Minibinder mutations against Chlamydia trachomatis lumazine synthase

Target, 6,7-dimethyl-8-ribityllumazine synthase from Chlamydia trachomatis serovar A: MKPLKGCPVAKDVRVAIVGSCFNSPIADRLVAGAQETFFDFGGDPSSLTIVRVPGAFEIPCAIKKLLSTSGQFHAVVACGVLIQGETSHYEHIADSVAAGVSRLSLDFCLPITFSVITAPNMEAAWERAGIKGPNLGASGMKTALEMASLFSLIGKE

Starting binder, 87 residues: MSLEERKKEFDETLSEAKEKLPLEEVLKFIAEMMVYYSNIHPNQEELLEYMKDVIKELAKEVDSDEEELYERVMKLASEYVKRGYYR

In silico complex, binder last:
Amino acid sequence: MKPLKGCPVAKDVRVAIVGSCFNSPIADRLVAGAQETFFDFGGDPSSLTIVRVPGAFEIPCAIKKLLSTSGQFHAVVACGVLIQGETSHYEHIADSVAAGVSRLSLDFCLPITFSVITAPNMEAAWERAGIKGPNLGASGMKTALEMASLFSLIGKE
Amino acid sequence: MSLEERKKEFDETLSEAKEKLPLEEVLKFIAEMMVYYSNIHPNQEELLEYMKDVIKELAKEVDSDEEELYERVMKLASEYVKRGYYR
Repeated sequence: MKPLKGCPVAKDVRVAIVGSCFNSPIADRLVAGAQETFFDFGGDPSSLTIVRVPGAFEIPCAIKKLLSTSGQFHAVVACGVLIQGETSHYEHIADSVAAGVSRLSLDFCLPITFSVITAPNMEAAWERAGIKGPNLGASGMKTALEMASLFSLIGKE
Repeated sequence: MSLEERKKEFDETLSEAKEKLPLEEVLKFIAEMMVYYSNIHPNQEELLEYMKDVIKELAKEVDSDEEELYERVMKLASEYVKRGYYR
């Protein structure tokens, strides 16, 4: 018996991207990277929903509202940017968002990937949006598609 | 971070951005960094003057009019100020 393994295939897959910091160039790059990855793996534009929220802290409640009231989704990609200010509280916000997203994934039995940049300064944030490495939003979408595929295999038969 | 450390980090990231990204995306990077430096950094004036020098050099590299390029960056920066800060 071979192990079950998902593939990044977006045909017939419905995905939501929930991105913070509307009209922010870094956050926009994460959302665009996720969106382009969805299309690169065969996604239909009508099967992609994009929701924008003011800040990263609003991501979990927006996901909960979306999953509770809107159509069926196979996966969610959470995109956000948190940059350290004069206080160091941004790490607590990042941990809270990650915990909220993880809980929602379990409660709804649905893959929700976490593409939230946490950076000590703006320079570092830009690097993680696809300049000195992969676009974190694109990576999150690829993982979301792999998990959606895996979920379609689990429980068959 | 010191002024010199900030300039070094900016220069390294700009170099990578110019190699990997189309000009419009490089301008978005510069514009956002100008807004960032103008709002929360103690070396505001020095960094903003440095950003003007960066735009001047970029205009030479891409054979573009310096004033036109500067105006494109400032238009983007004004949009980002209206948007607010990352949180």

The site combines helical target residues, including P25, I26, R29, M122, E123, W126 and E127, with strand residues V81 and I83 and loops bearing S24, G55, I131 and K132. The binder meets it with helices 1, 2 and 4 and its C-terminal loop.

All structures and outcomes here are computed, and none is measured in an assay. Each step mutates the best binder so far, called the parent.

Step 1. With E25F in helix 2, the predicted interaction is essentially undisturbed. The glutamate only grazes target R29, while the phenylalanine lies against target D28 and R29. Elsewhere, binder E12 loses its salt bridge to target K132. The added packing brings no clear benefit, so the starting design remains the parent.

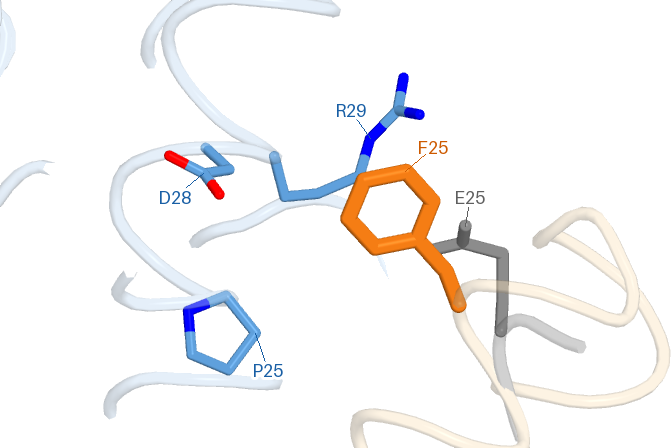
E25F beside target P25, D28 and R29, with the old side chain gray, the new one orange and target residues blue. Each close-up shows one of several predicted models, with close polar atoms joined by dashes; some don't hold up in repeat predictions, and the text doesn't count them.

Step 2. The T13N and Y37R variant is predicted to bind more weakly than the parent. In helix 1, T13 hydrogen bonds to target E127 and touches I131; in helix 2, Y37 hydrogen bonds to target E123. Both replacements could in principle donate hydrogen bonds, but the variant has no reliable placement, and neither mutation can be singled out.

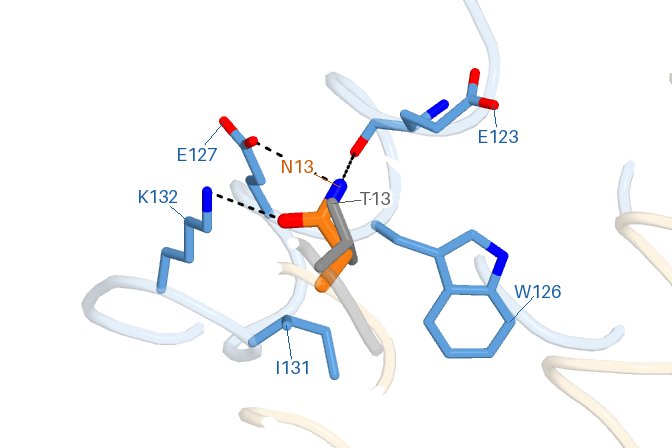
T13N with target E123, W126, E127, I131 and K132.

Step 3. For E12V with Y80H, the computed outcome is a large loss. Valine cannot make the salt bridge from E12 in helix 1 to target K132, and histidine is smaller and more polar than Y80, which rests on target P25 from helix 4. The pose is too uncertain to show which matters.

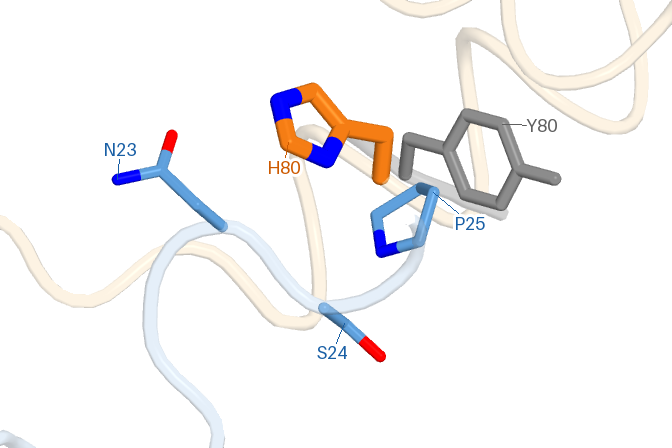
Y80H with target N23, S24 and P25.

Step 4. Due to K20R and F29H, the modelled interaction is severely undermined. K20, in helix 1, lies against target I131 and hydrogen bonds to its backbone, while F29, in helix 2, contacts target W126. A polar histidine may be a poorer partner for tryptophan, but no dependable complex emerges and the two effects are not separated.

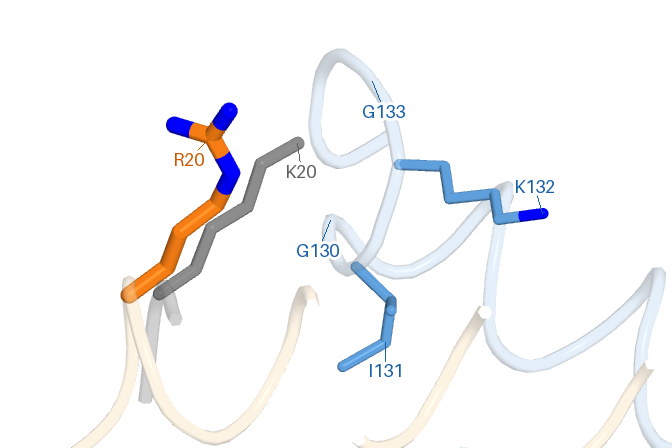
K20R with target G130, I131, K132 and G133.

Step 5. The E12A variant has weaker predicted binding than the parent. Alanine gives up the salt bridge to target K132 and makes no lasting contact in its place. That bridge also disappears in step 1 without a clear cost, so its loss is an incomplete explanation.

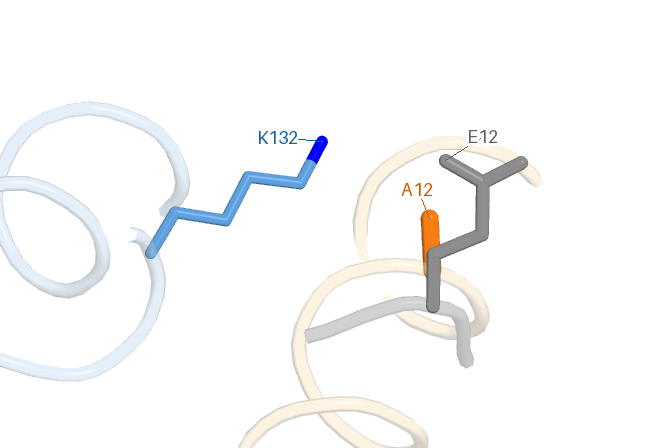
E12A with target K132.

Step 6. For R6K with Y86V, the predicted result is a loss. R6, in helix 1, forms a salt bridge with target E123. Y86, in the C-terminal loop, nestles among target C21, S24, I26, V81, I83 and M122, hydrogen bonding to S24 and the I26 backbone. Neither replacement keeps a stable contact. Valine lacks tyrosine's reach and hydroxyl, making it a plausible cause, though it is not tested alone.

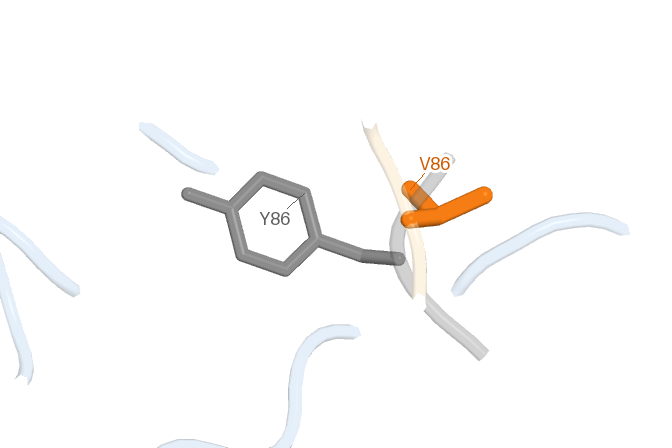
Y86V, with the old binder laid onto the new pose and no target residue close enough to draw.

Step 7. F29L undermines the modelled interaction. Leucine still touches target W126, as phenylalanine does, but binder T13 loses contact with target I131. The tryptophan may be better matched by a broad aromatic ring than by a smaller aliphatic group.

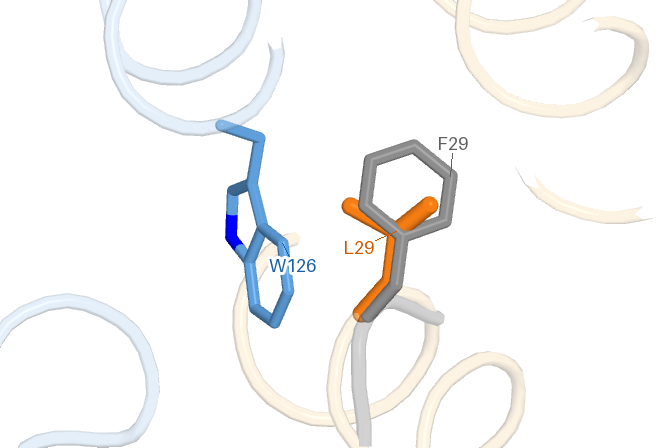
F29L with target W126.

Step 8. The E25Y and Y36S variant is expected to bind far more weakly than the parent, and its placement is unreliable. In helix 2, E25 is marginal to target R29, whereas Y36 lies against target M122. Since step 1 tolerates a ring at position 25, suspicion falls on the much smaller serine, although this remains an inference.

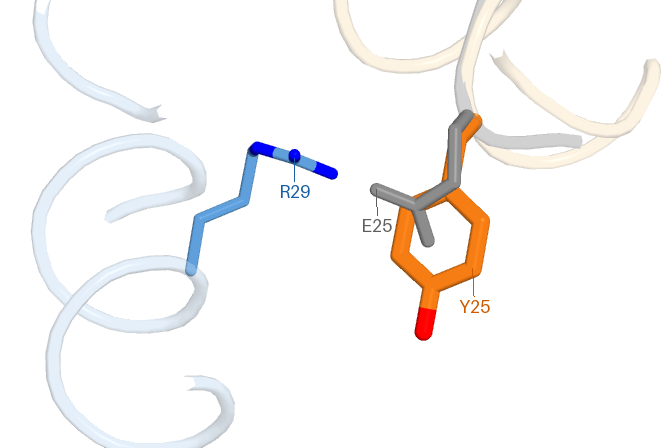
E25Y with target R29, the variant laid onto the parent's pose.

Step 9. For E32R with Y37P, the computed outcome is a heavy loss, with no trustworthy pose. E32, in helix 2, fits among target P25, I26, M122 and W126 and hydrogen bonds to the tryptophan. Arginine reverses its charge and adds bulk. Proline removes the Y37 hydrogen bond to target E123 and tends to break helices. Either could be responsible.

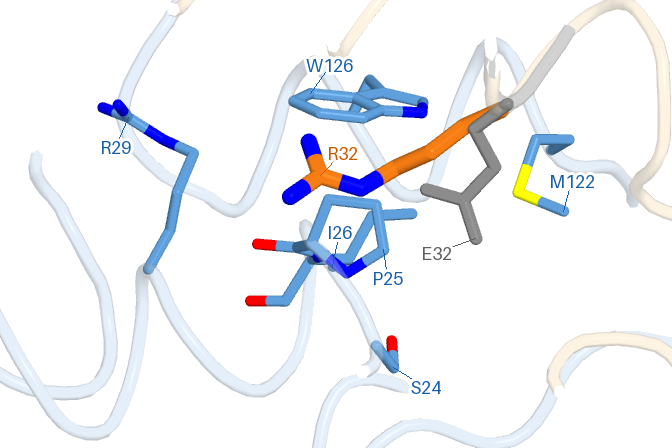
E32R with target S24, P25, I26, R29, M122 and W126, the variant laid onto the parent's pose.

Step 10. Due to K20Q, the predicted interaction is weakened. Lysine runs along target I131 and bonds to its backbone, whereas glutamine is shorter and uncharged. Length or charge may matter here, but the variant's position on the target is too uncertain to say.

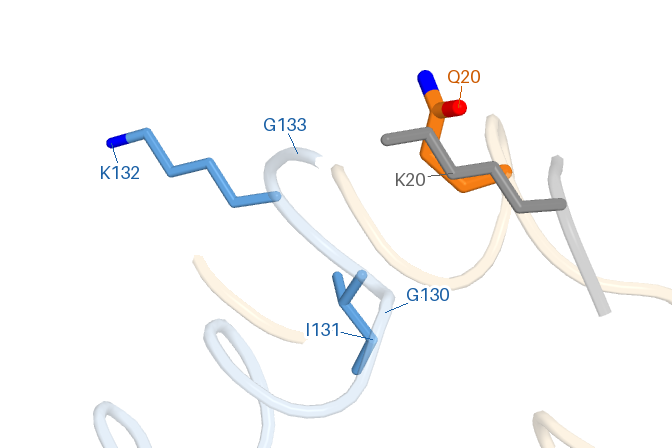
K20Q with target G130, I131, K132 and G133.

Step 11. The M33Y variant binds less well than the parent in the prediction. From helix 2, methionine contacts target M122 and E123, while tyrosine touches only E123. Binder Y36 gains contacts with target I83 and the Q84 backbone, and the bridge from binder E12 to target K132 goes. The rigid ring may be too bulky for a close fit against this target helix.

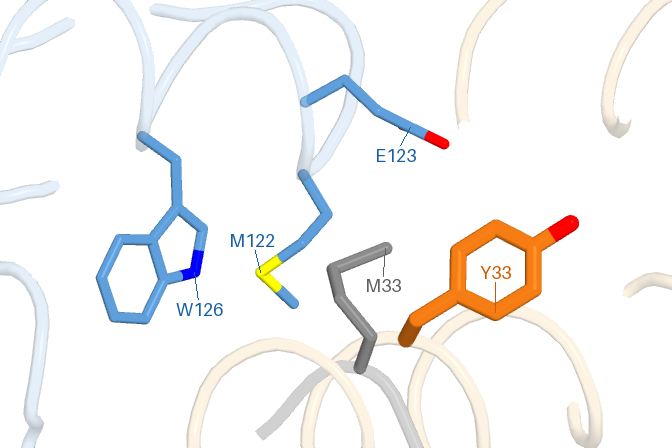
M33Y with target M122, E123 and W126.

Step 12. For M33T with Q44N, the predicted outcome is a large gain. Threonine only brushes target M122 and E123, and loop position 44 has no persistent target contact before or after. Binder E9 gains a hydrogen bond to target N121, its unfavorable acidic neighbor changing from E127 to E123. Binder T13 now touches target E123, while E12 loses its salt bridge. A smaller residue at 33 may let helix 1 settle better, but neither mutation is isolated. Both carry into the new parent.

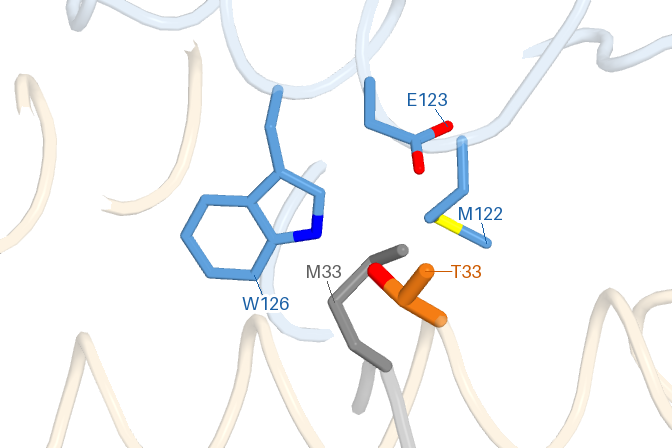
M33T with target M122, E123 and W126.

Step 13. E25R severely undermines the modelled interaction. In the current parent, E25 forms a salt bridge with target R29. Arginine would bring two positive charges together, and the variant has no credible pose. Repulsion is a likely reason, since the earlier parent tolerates an uncharged phenylalanine here.

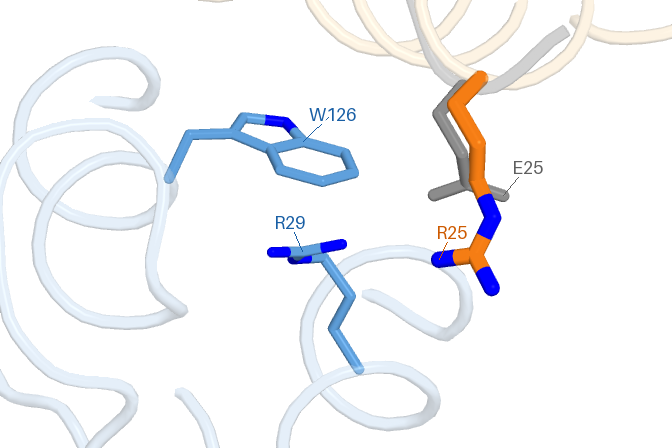
E25R with target R29 and W126.

Step 14. The Y80F variant has lower predicted affinity than the parent. Both rings rest on target P25, and the only chemical difference is the missing hydroxyl. The contacts do not explain the decline.

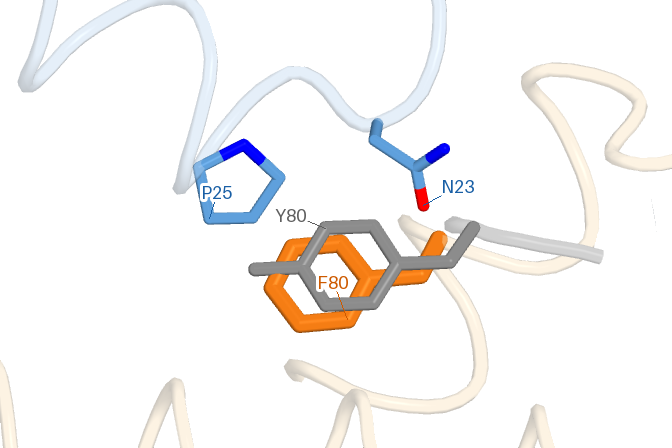
Y80F with target N23 and P25.

Step 15. For T13H, the computed result is a large loss. Threonine sits among target E123, E127 and I131. Histidine keeps the hydrogen bond to E127 but leans on target W126 and K132, and the binder shifts. Binder M1 and F10 gain contacts, while E9 loses its bond to target N121 and L21 leaves target I131. The ring probably does not fit the space that threonine occupies.

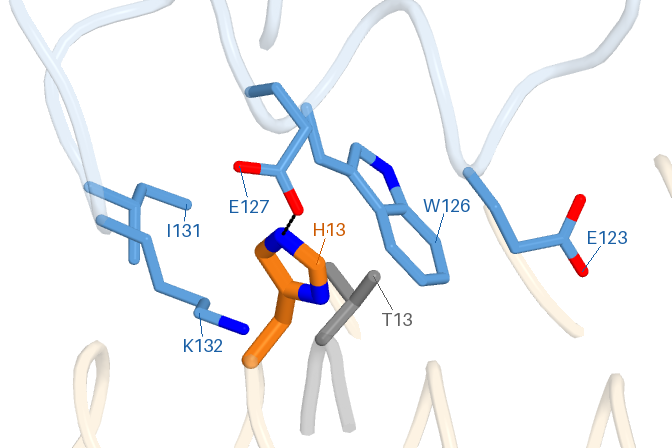
T13H with target E123, W126, E127, I131 and K132.

Step 16. Due to E16L in helix 1, the predicted interaction is reinforced. Both side chains touch target I131 and K132, but leucine plausibly suits the isoleucine and the lysine's hydrocarbon stem better. Binder K20 loses its hydrogen bond to the target I131 backbone, so that bond appears dispensable here. E16L joins the parent.

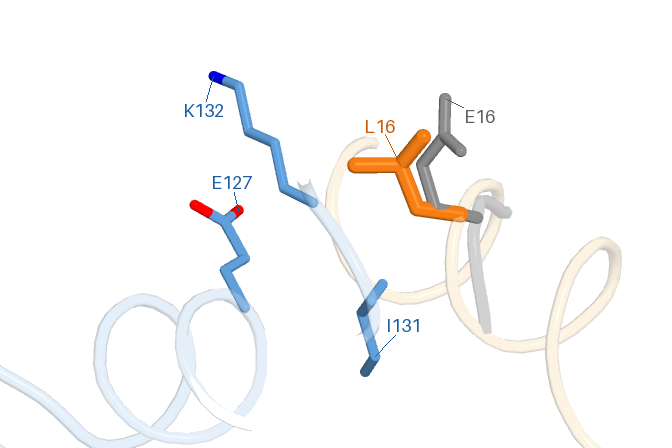
E16L with target E127, I131 and K132.

Step 17. The Y85M variant is predicted to bind more strongly than the parent. In the C-terminal loop, Y85 touches target M122, whereas methionine makes no consistent contact. Its neighbor Y86 recovers contacts seen in the starting design, with target C21, S24 and the I26 backbone. Removing one ring may let the next seat properly. Y85M is kept.

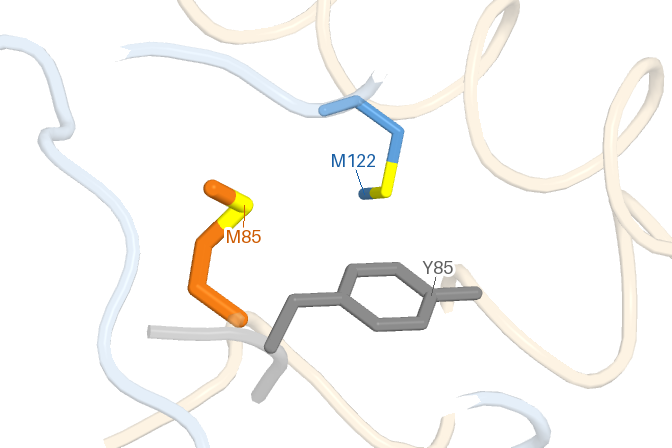
Y85M with target M122.

The best design overall carries E16L, M33T, Q44N and Y85M. Its modelled interface is confident, and its predicted binding is far stronger than that of the start.

Final binder: MSLEERKKEFDETLSLAKEKLPLEEVLKFIAETMVYYSNIHPNNEELLEYMKDVIKELAKEVDSDEEELYERVMKLASEYVKRGMYR

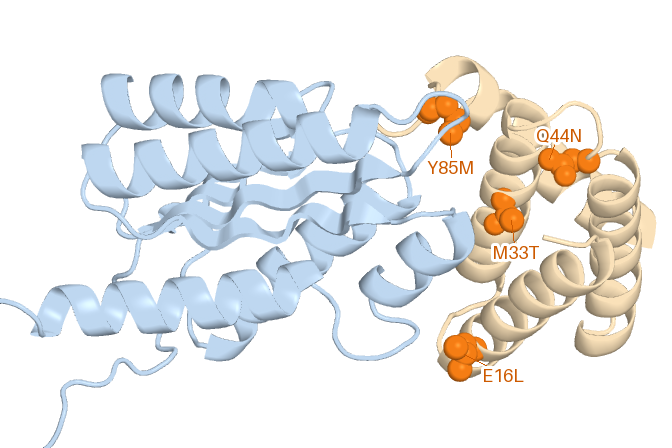
The final complex, with the target pale blue, the binder pale orange and the side chains that differ from the start as orange spheres.

The predictions favor a binder that covers the target's nonpolar side chains with closely fitting groups. In helix 1, that means a small threonine at 13 bonding to target E127, with leucine at 16 and lysine at 20 against target I131. In helix 2, it means phenylalanine at 29 on target W126 and a compact residue at 33, though threonine is tested only alongside Q44N. Near the C-terminus, they favor tyrosine at 80 on target P25 and methionine over tyrosine at 85.

Binder E32, Y36, Y37, Y86 and R87 also carry the modelled interface, although none is mutated alone. E32 bonds to target W126, Y36 lies on target I83 and M122, Y37 bonds to target E123, Y86 sits among target I26, V81 and I83, and R87 pairs with target E58. The predictions disfavor rings at 13 or 33, a positive charge at 25 facing target R29, and the seemingly mild changes E12A, K20Q, F29L and Y80F.